Engineer: What surface does this minibinder cover on the iron-sulfur-binding subunit of xanthine dehydrogenase from Escherichia coli O157:H7?

The target sequence is: MNHSETITIECTINGMPFQLHAVPGTPLSELLREQGLLSVKQGCCVGECGACTVLVDGTAIDSCLYLAAWAEGKEIRTLEGEAKGGKLSHVQQAYAKSGAVQCGFCTPGLIMATTAMLAKPREKPLTITEIRRGLAGNLCRCTGYQMIVNTVLDCEKTK

The 64-residue starting binder is: DEELERKFPGNYYRFKKIYNLVKEYPGQPRLMRIYFSYLKRKFRRSKENREFVKFLIKEYRKLQ

Computed backbone of the complex, before any changes:
Amino acid sequence: MNHSETITIECTINGMPFQLHAVPGTPLSELLREQGLLSVKQGCCVGECGACTVLVDGTAIDSCLYLAAWAEGKEIRTLEGEAKGGKLSHVQQAYAKSGAVQCGFCTPGLIMATTAMLAKPREKPLTITEIRRGLAGNLCRCTGYQMIVNTVLDCEKTK
Amino acid sequence: DEELERKFPGNYYRFKKIYNLVKEYPGQPRLMRIYFSYLKRKFRRSKENREFVKFLIKEYRKLQ
Repeated sequence: MNHSETITIECTINGMPFQLHAVPGTPLSELLREQGLLSVKQGCCVGECGACTVLVDGTAIDSCLYLAAWAEGKEIRTLEGEAKGGKLSHVQQAYAKSGAVQCGFCTPGLIMATTAMLAKPREKPLTITEIRRGLAGNLCRCTGYQMIVNTVLDCEKTK
Repeated sequence: DEELERKFPGNYYRFKKIYNLVKEYPGQPRLMRIYFSYLKRKFRRSKENREFVKFLIKEYRKLQ
């Protein structure tokens, strides 16, 4: 039985326009990896690990639990787009400096989740509780959890 | 919301992300049926995950 009618998805990925084709049930993570955006990892697919985290219109989204069809008209950001002219983003630099990069599998999602958390307009600095809540879906078995929290706090202080 | 946190306290923040997606797309019943089918496949291994998918479907129906 074939339900493979494709749809066309027009979106912006890392600042560049794309016209992509996928069957309606295709997860966004699969579509992005097909385009060579391999920082988007496919881990648990149930929202526990966050290795697939990307930004959709500035919001951190588990791309493995987000239909590609929903990306129509949206701006997608992956880790590949965070460095400009070979210069790492503030968040990328903080993760590299702190040593919170023990394993490459979890780090892209953590950087994207942190980037979204820090970009959100706020009246007060992030608290540890807010950081833990924002990272609840981004587990990293290789990197110490406290090291990740401290990295986010350092980004908050120096932004 | 309160009901989500009450029913799934250990997974509230994880499940809230998915719950918010379902609330964002209330006018797409065909795509949402495909999405729920996908979630049923991915979330089948634990009782709590299966109960969450049932909760999502029930909440989506309330939005219709």

Analyst: It covers a patch made mostly of loops. The target offers hydrophobic side chains at Val46, Leu65, Tyr66, Leu67 and Trp70, along with charged ones at Glu48, Lys74 and Arg133. The binder meets them with its second and third helices. All the structures and binding outcomes here are computed rather than measured.

Engineer: With the start as the incumbent, how does G10S/Y25F/L63M fare?

Analyst: Predicted affinity is about the same. In helix 2, the binder's Tyr25 hydrogen-bonds to the target's Tyr66 and Lys74. Phenylalanine lacks the hydroxyl and loses those bonds, but its ring still rests against the target's Trp70. Binder positions 10 and 63 make no lasting target contact before or after. The start remains the incumbent.

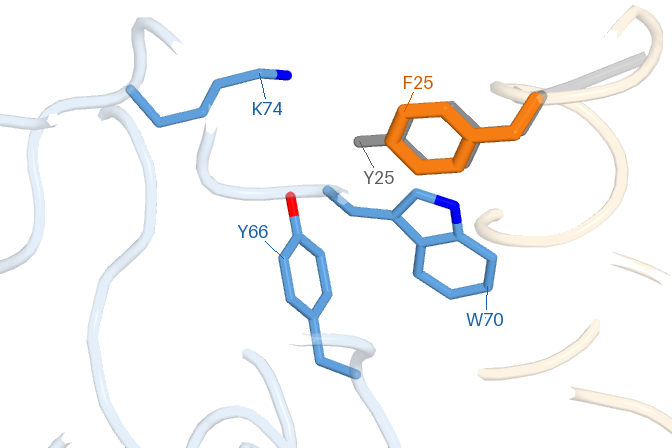
Y25F is shown with the old side chain in gray, the new one in orange, and the target's Tyr66, Trp70 and Lys74 in blue. Throughout, dashed lines are the polar contacts of just the one model drawn; the discussion ignores those that don't recur across predictions.

Engineer: What about N20D/E48K/K58R?

Analyst: This design is predicted to bind about as well as the start, which stays. Binder position 20 is in helix 2, positions 48 and 58 are in helix 4, and none engages the target in either version. That may be why even a charge reversal matters so little.

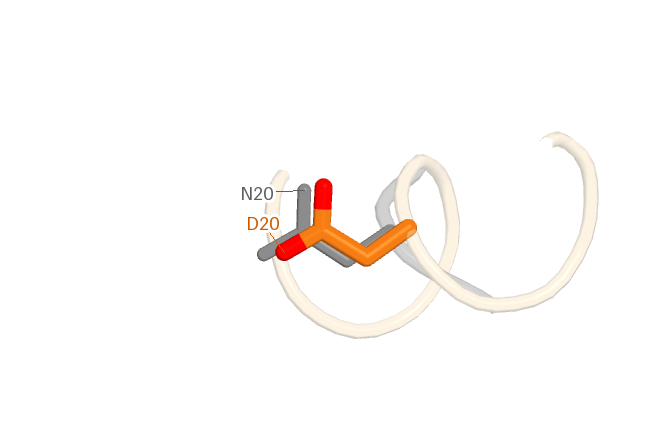
The close-up shows N20D, with no target residue near enough to draw.

Engineer: And G10E/N11E/N20D/K58R?

Analyst: Predicted affinity decreases sharply, so the start is kept. The binder can no longer be placed reliably on the target. The substitutions add three acidic side chains to helix 2, but none of the replaced residues has a steady hold on the target, so the contacts do not explain the drop.

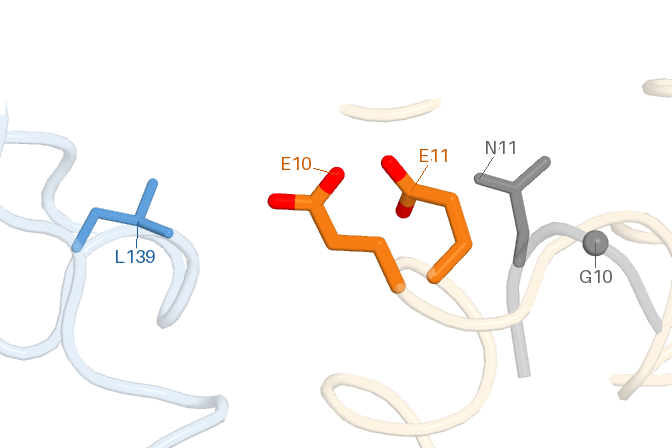
G10E and N11E appear with the target's Leu139, the old binder being overlaid on the new pose.

Engineer: How does E2D/N11E/N20D/P26A compare?

Analyst: It is a far better predicted binder and becomes the incumbent. The substitutions lie in helix 1, helix 2 and the following loop, all without steady target contacts before or after. Elsewhere, the binder's Tyr13 gains contact with the target's Ala136. Replacing proline might let the loop settle differently, but no substitution is isolated, and that small addition hardly explains so large a gain.

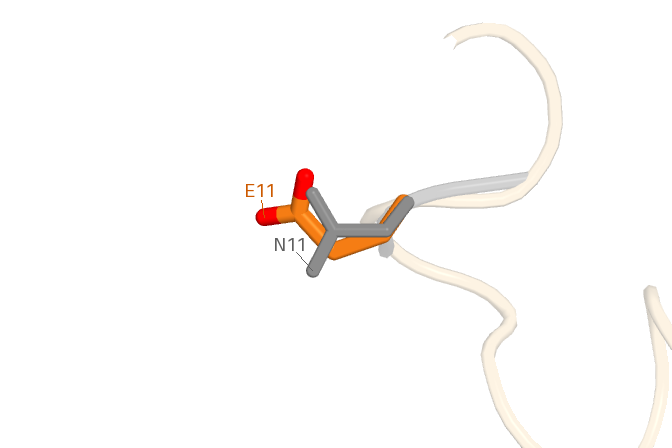
N11E is shown, with no target residue within drawing range.

Engineer: What does L21V do on that background?

Analyst: It leaves predicted affinity essentially unchanged and is not kept. Leu21, in the binder's helix 2, lies against the target's Tyr66, while valine touches both Tyr66 and Trp70. The binder's Arg30, Leu31 and Met32 gain contacts, but its Arg14 loses a salt bridge to the target's Glu48. A smaller hydrophobic side chain seems adequate here.

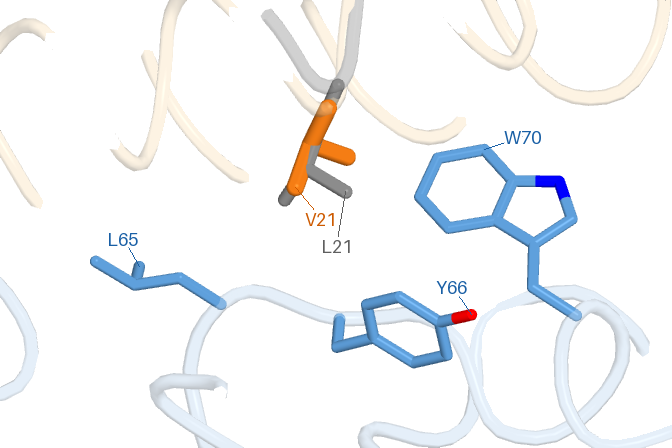
L21V is drawn with the target's Leu65, Tyr66 and Trp70.

Engineer: What happens with G10E/E48K/K58R?

Analyst: Predicted affinity increases slightly, and all three substitutions carry forward. None of these positions contacts the target consistently, in old or new form. The binder's Met32 gains the target's Trp70, while its Tyr13 loses the target's Ala136, leaving no clear cause. The new incumbent contains all of G10E/N11E/N20D/K58R, which fares so poorly on the start, so that set's effect appears to depend on the surrounding sequence.

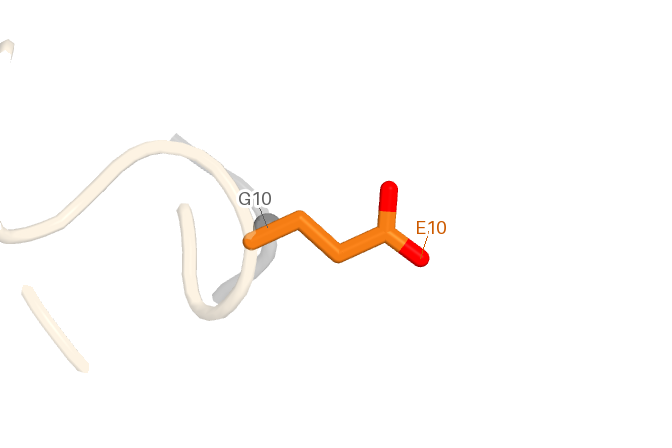
The view centers on G10E, with no target residue close enough to include.

Engineer: What about Y25F alone?

Analyst: It is an equally good predicted binder, or close to it, and the incumbent stays. The hydrogen bonds to the target's Tyr66 and Lys74 disappear, but the ring sits against Tyr66 and Trp70. The binder's Glu24 forms a salt bridge with the target's Lys74, which may compensate. The hydroxyl looks dispensable.

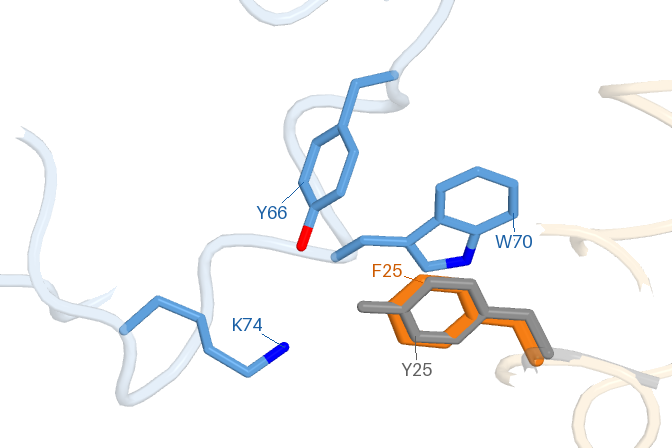
Y25F appears beside the target's Tyr66, Trp70 and Lys74.

Engineer: And I18V/Y25F/K42R/F55W?

Analyst: That design is predicted to bind worse and is set aside. In helix 2, the binder's Ile18 presses against the target's Leu65, which the shorter valine only grazes. The binder's Phe25 keeps its aromatic packing, and its Arg42 meets the target's Cys45 as lysine does. Position 55, in helix 4, stays off the interface. Looser packing at Leu65 is a plausible cause, though a bulky tryptophan could also disturb the binder's own fold.

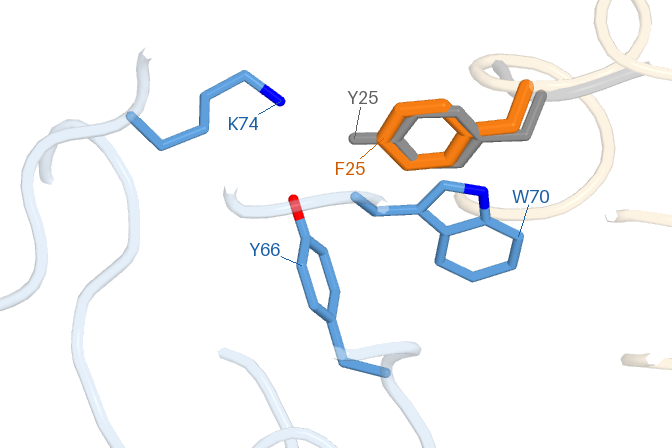
Y25F, from this set of substitutions, is shown with the target's Tyr66, Trp70 and Lys74.

Engineer: How does L31Y fare?

Analyst: Predicted affinity holds level, so leucine stays. Leu31, in the binder's helix 3, touches the target's Leu67 and Ala69, and tyrosine reaches Pro24 as well. The binder's Arg30 gains a salt bridge to the target's Glu5, while its Tyr38 loses the target's Pro27. There seems to be room for a ring, with no net benefit.

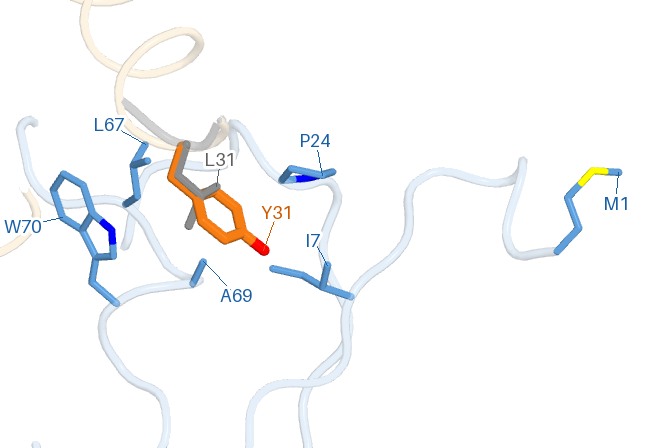
L31Y is shown among target residues including Pro24, Leu67, Ala69 and Trp70.

Engineer: What comes of Y25I/L31V/Y35I?

Analyst: It is a far poorer predicted binder, with no dependable placement on the target, and the incumbent stands. The original residues together cover the target's stretch from Leu65 to Trp70, and Tyr35, in the binder's helix 3, hydrogen-bonds to the backbone of the target's Leu65. The smaller, beta-branched replacements cannot make side-chain hydrogen bonds and probably leave this patch poorly covered. Their individual effects cannot be separated.

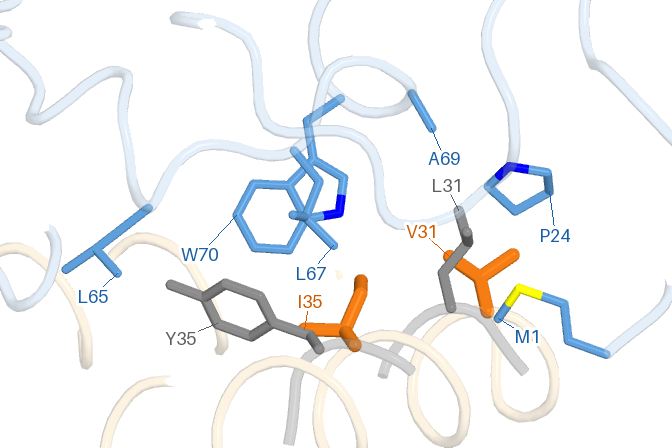
Y35I and L31V are drawn with target residues including Pro24, Leu65, Leu67, Ala69 and Trp70.

Engineer: What about Y25F/S37R/K42R?

Analyst: It is predicted to bind much like the incumbent and is not adopted. The binder's Phe25 again gives up hydrogen bonds while lying against the target's Tyr66 and Trp70. In helix 3, Arg37 just brushes the target's Met1, where serine has no steady contact, and Arg42 preserves the contact with the target's Cys45. Since Y25F and K42R are tolerated here, the earlier loss with I18V/Y25F/K42R/F55W more likely comes from I18V, F55W or both.

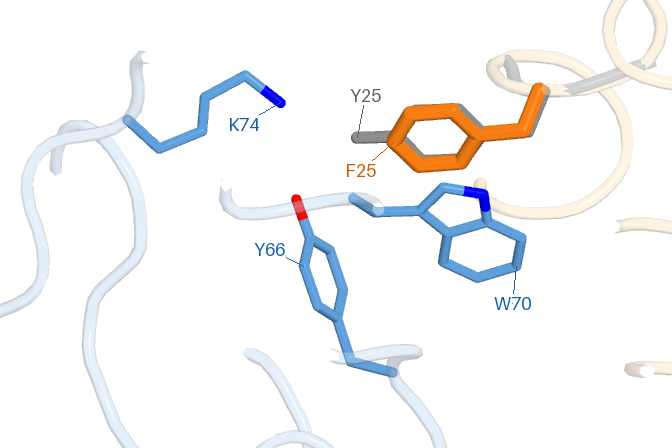
The target's Tyr66, Trp70 and Lys74 are shown around Y25F.

Engineer: How about R14D/K17N/L31A/F43D?

Analyst: Predicted affinity decreases greatly, and the incumbent is retained. Beforehand, the binder's Arg14 hydrogen-bonds to the backbone of the target's Val46 and lies along Gly47 and Glu48. Its Lys17 pairs with the target's Asp62, and its Phe43 covers the target's Val46 and Leu65. None of their replacements holds a contact. The binder adopts a different pose, with position 31 leaving the target's Leu67 and Ala69 for its Asn14 and Glu80. Losing positive charge near acidic residues and putting a carboxylate on a hydrophobic patch could both contribute.

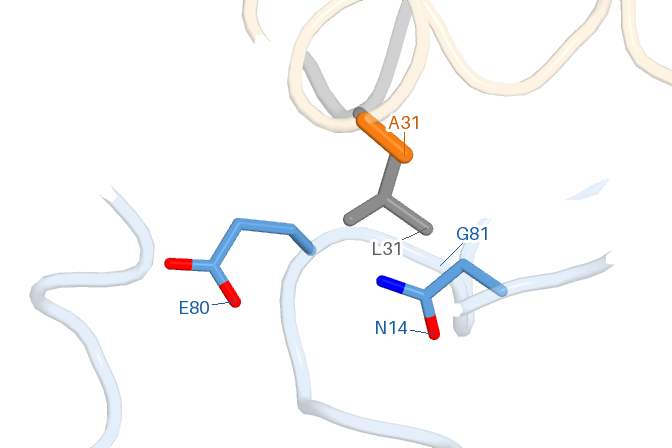
L31A is shown with the target's Asn14, Glu80 and Gly81, the old binder being superimposed on the new pose.

Engineer: What does Q28I do?

Analyst: The design is predicted to bind worse, so glutamine stays. Gln28, in the loop between the binder's helices 2 and 3, hydrogen-bonds to the target's Trp70. Isoleucine has no polar side-chain group and makes no lasting contact. The binder's Tyr25, Leu31 and Tyr35 also lose contacts with the target's Lys74, Leu67 and Leu65, respectively. Despite some gains elsewhere, this suggests that glutamine helps seat the neighboring helices.

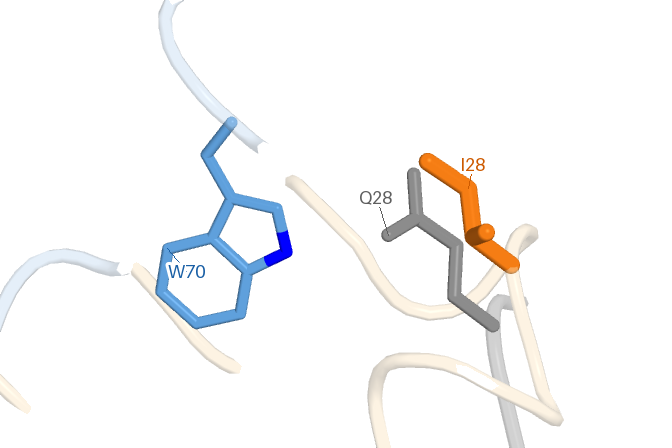
Q28I is drawn with the target's Trp70.

Engineer: And Y13D?

Analyst: There is little change in predicted affinity, and the incumbent remains. Tyr13, in the binder's helix 2, leans on the target's Arg133 and hydrogen-bonds to it. Aspartate keeps contact and forms a salt bridge, so charge pairing apparently makes up for the lost ring.

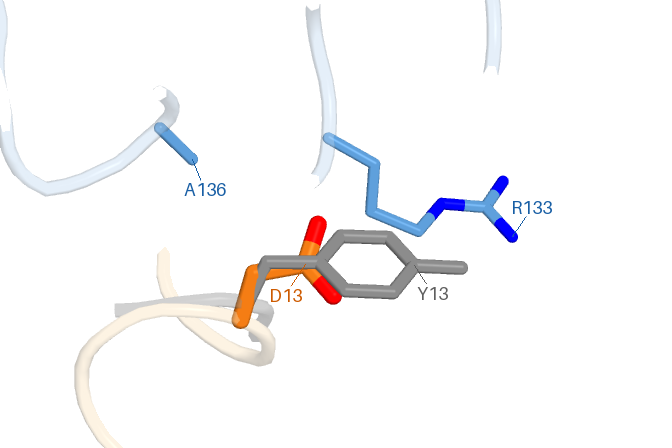
Y13D appears with the target's Arg133 and Ala136.

Engineer: How does Y35W compare?

Analyst: It is predicted to bind slightly better and becomes the incumbent. Like tyrosine, tryptophan hydrogen-bonds to the backbone of the target's Leu65 and nestles against Leu67 and Trp70. It gives up packing against Leu65, which the binder's Tyr38 now touches. The larger indole may fit this hydrophobic surface a little better while still supplying a hydrogen-bond donor.

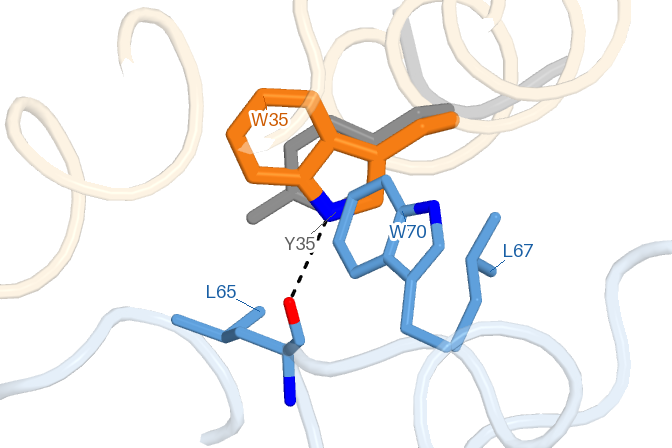
Y35W is shown with the target's Leu65, Leu67 and Trp70.

Engineer: Which design is best overall?

Analyst: The one carrying E2D/G10E/N11E/N20D/P26A/Y35W/E48K/K58R. It is predicted to bind far better than the start, with a confidently modelled interface.

Its sequence is: DDELERKFPEEYYRFKKIYDLVKEYAGQPRLMRIWFSYLKRKFRRSKKNREFVKFLIREYRKLQ

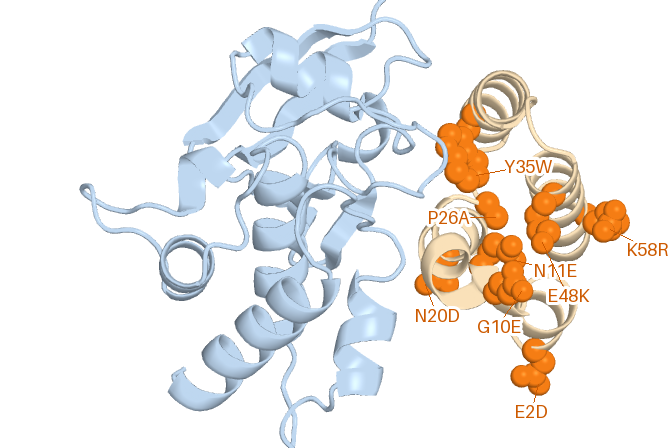
The whole final complex shows the target in pale blue and the binder in pale orange, with side chains that differ from the start as orange spheres.

Engineer: So what does this target want from a binder?

Analyst: The predictions favor hydrophobic coverage of the target from Leu65 to Trp70. On the binder, that means an aromatic hydrogen-bond donor at 35, with tryptophan slightly ahead of tyrosine, and tyrosine or phenylalanine at 25. Leucine or valine serves at 21, leucine or tyrosine at 31, and isoleucine is the safer choice at 18. The binder's Tyr38 bonds to the backbone of the target's Cys64, its Phe43 covers the target's Val46 and Leu65, and lysine or arginine at 42 meets the target's Cys45.

Among polar contacts, the favored designs keep the binder's Arg14 by the target's Val46 and Glu48, and its Lys17 by the target's Asp62. Tyrosine or aspartate at 13 suits the target's Arg133. Glutamine is preferred to isoleucine at binder position 28, although its hydrogen bond is not a steady feature of the final complex.

The predictions disfavor shrinking binder positions 25, 31 and 35 together, or stripping the basic and hydrophobic side chains from 14, 17, 31 and 43 together. The largest predicted gain comes from substitutions outside the interface, so those positions deserve attention too, judged in the sequence that will carry them.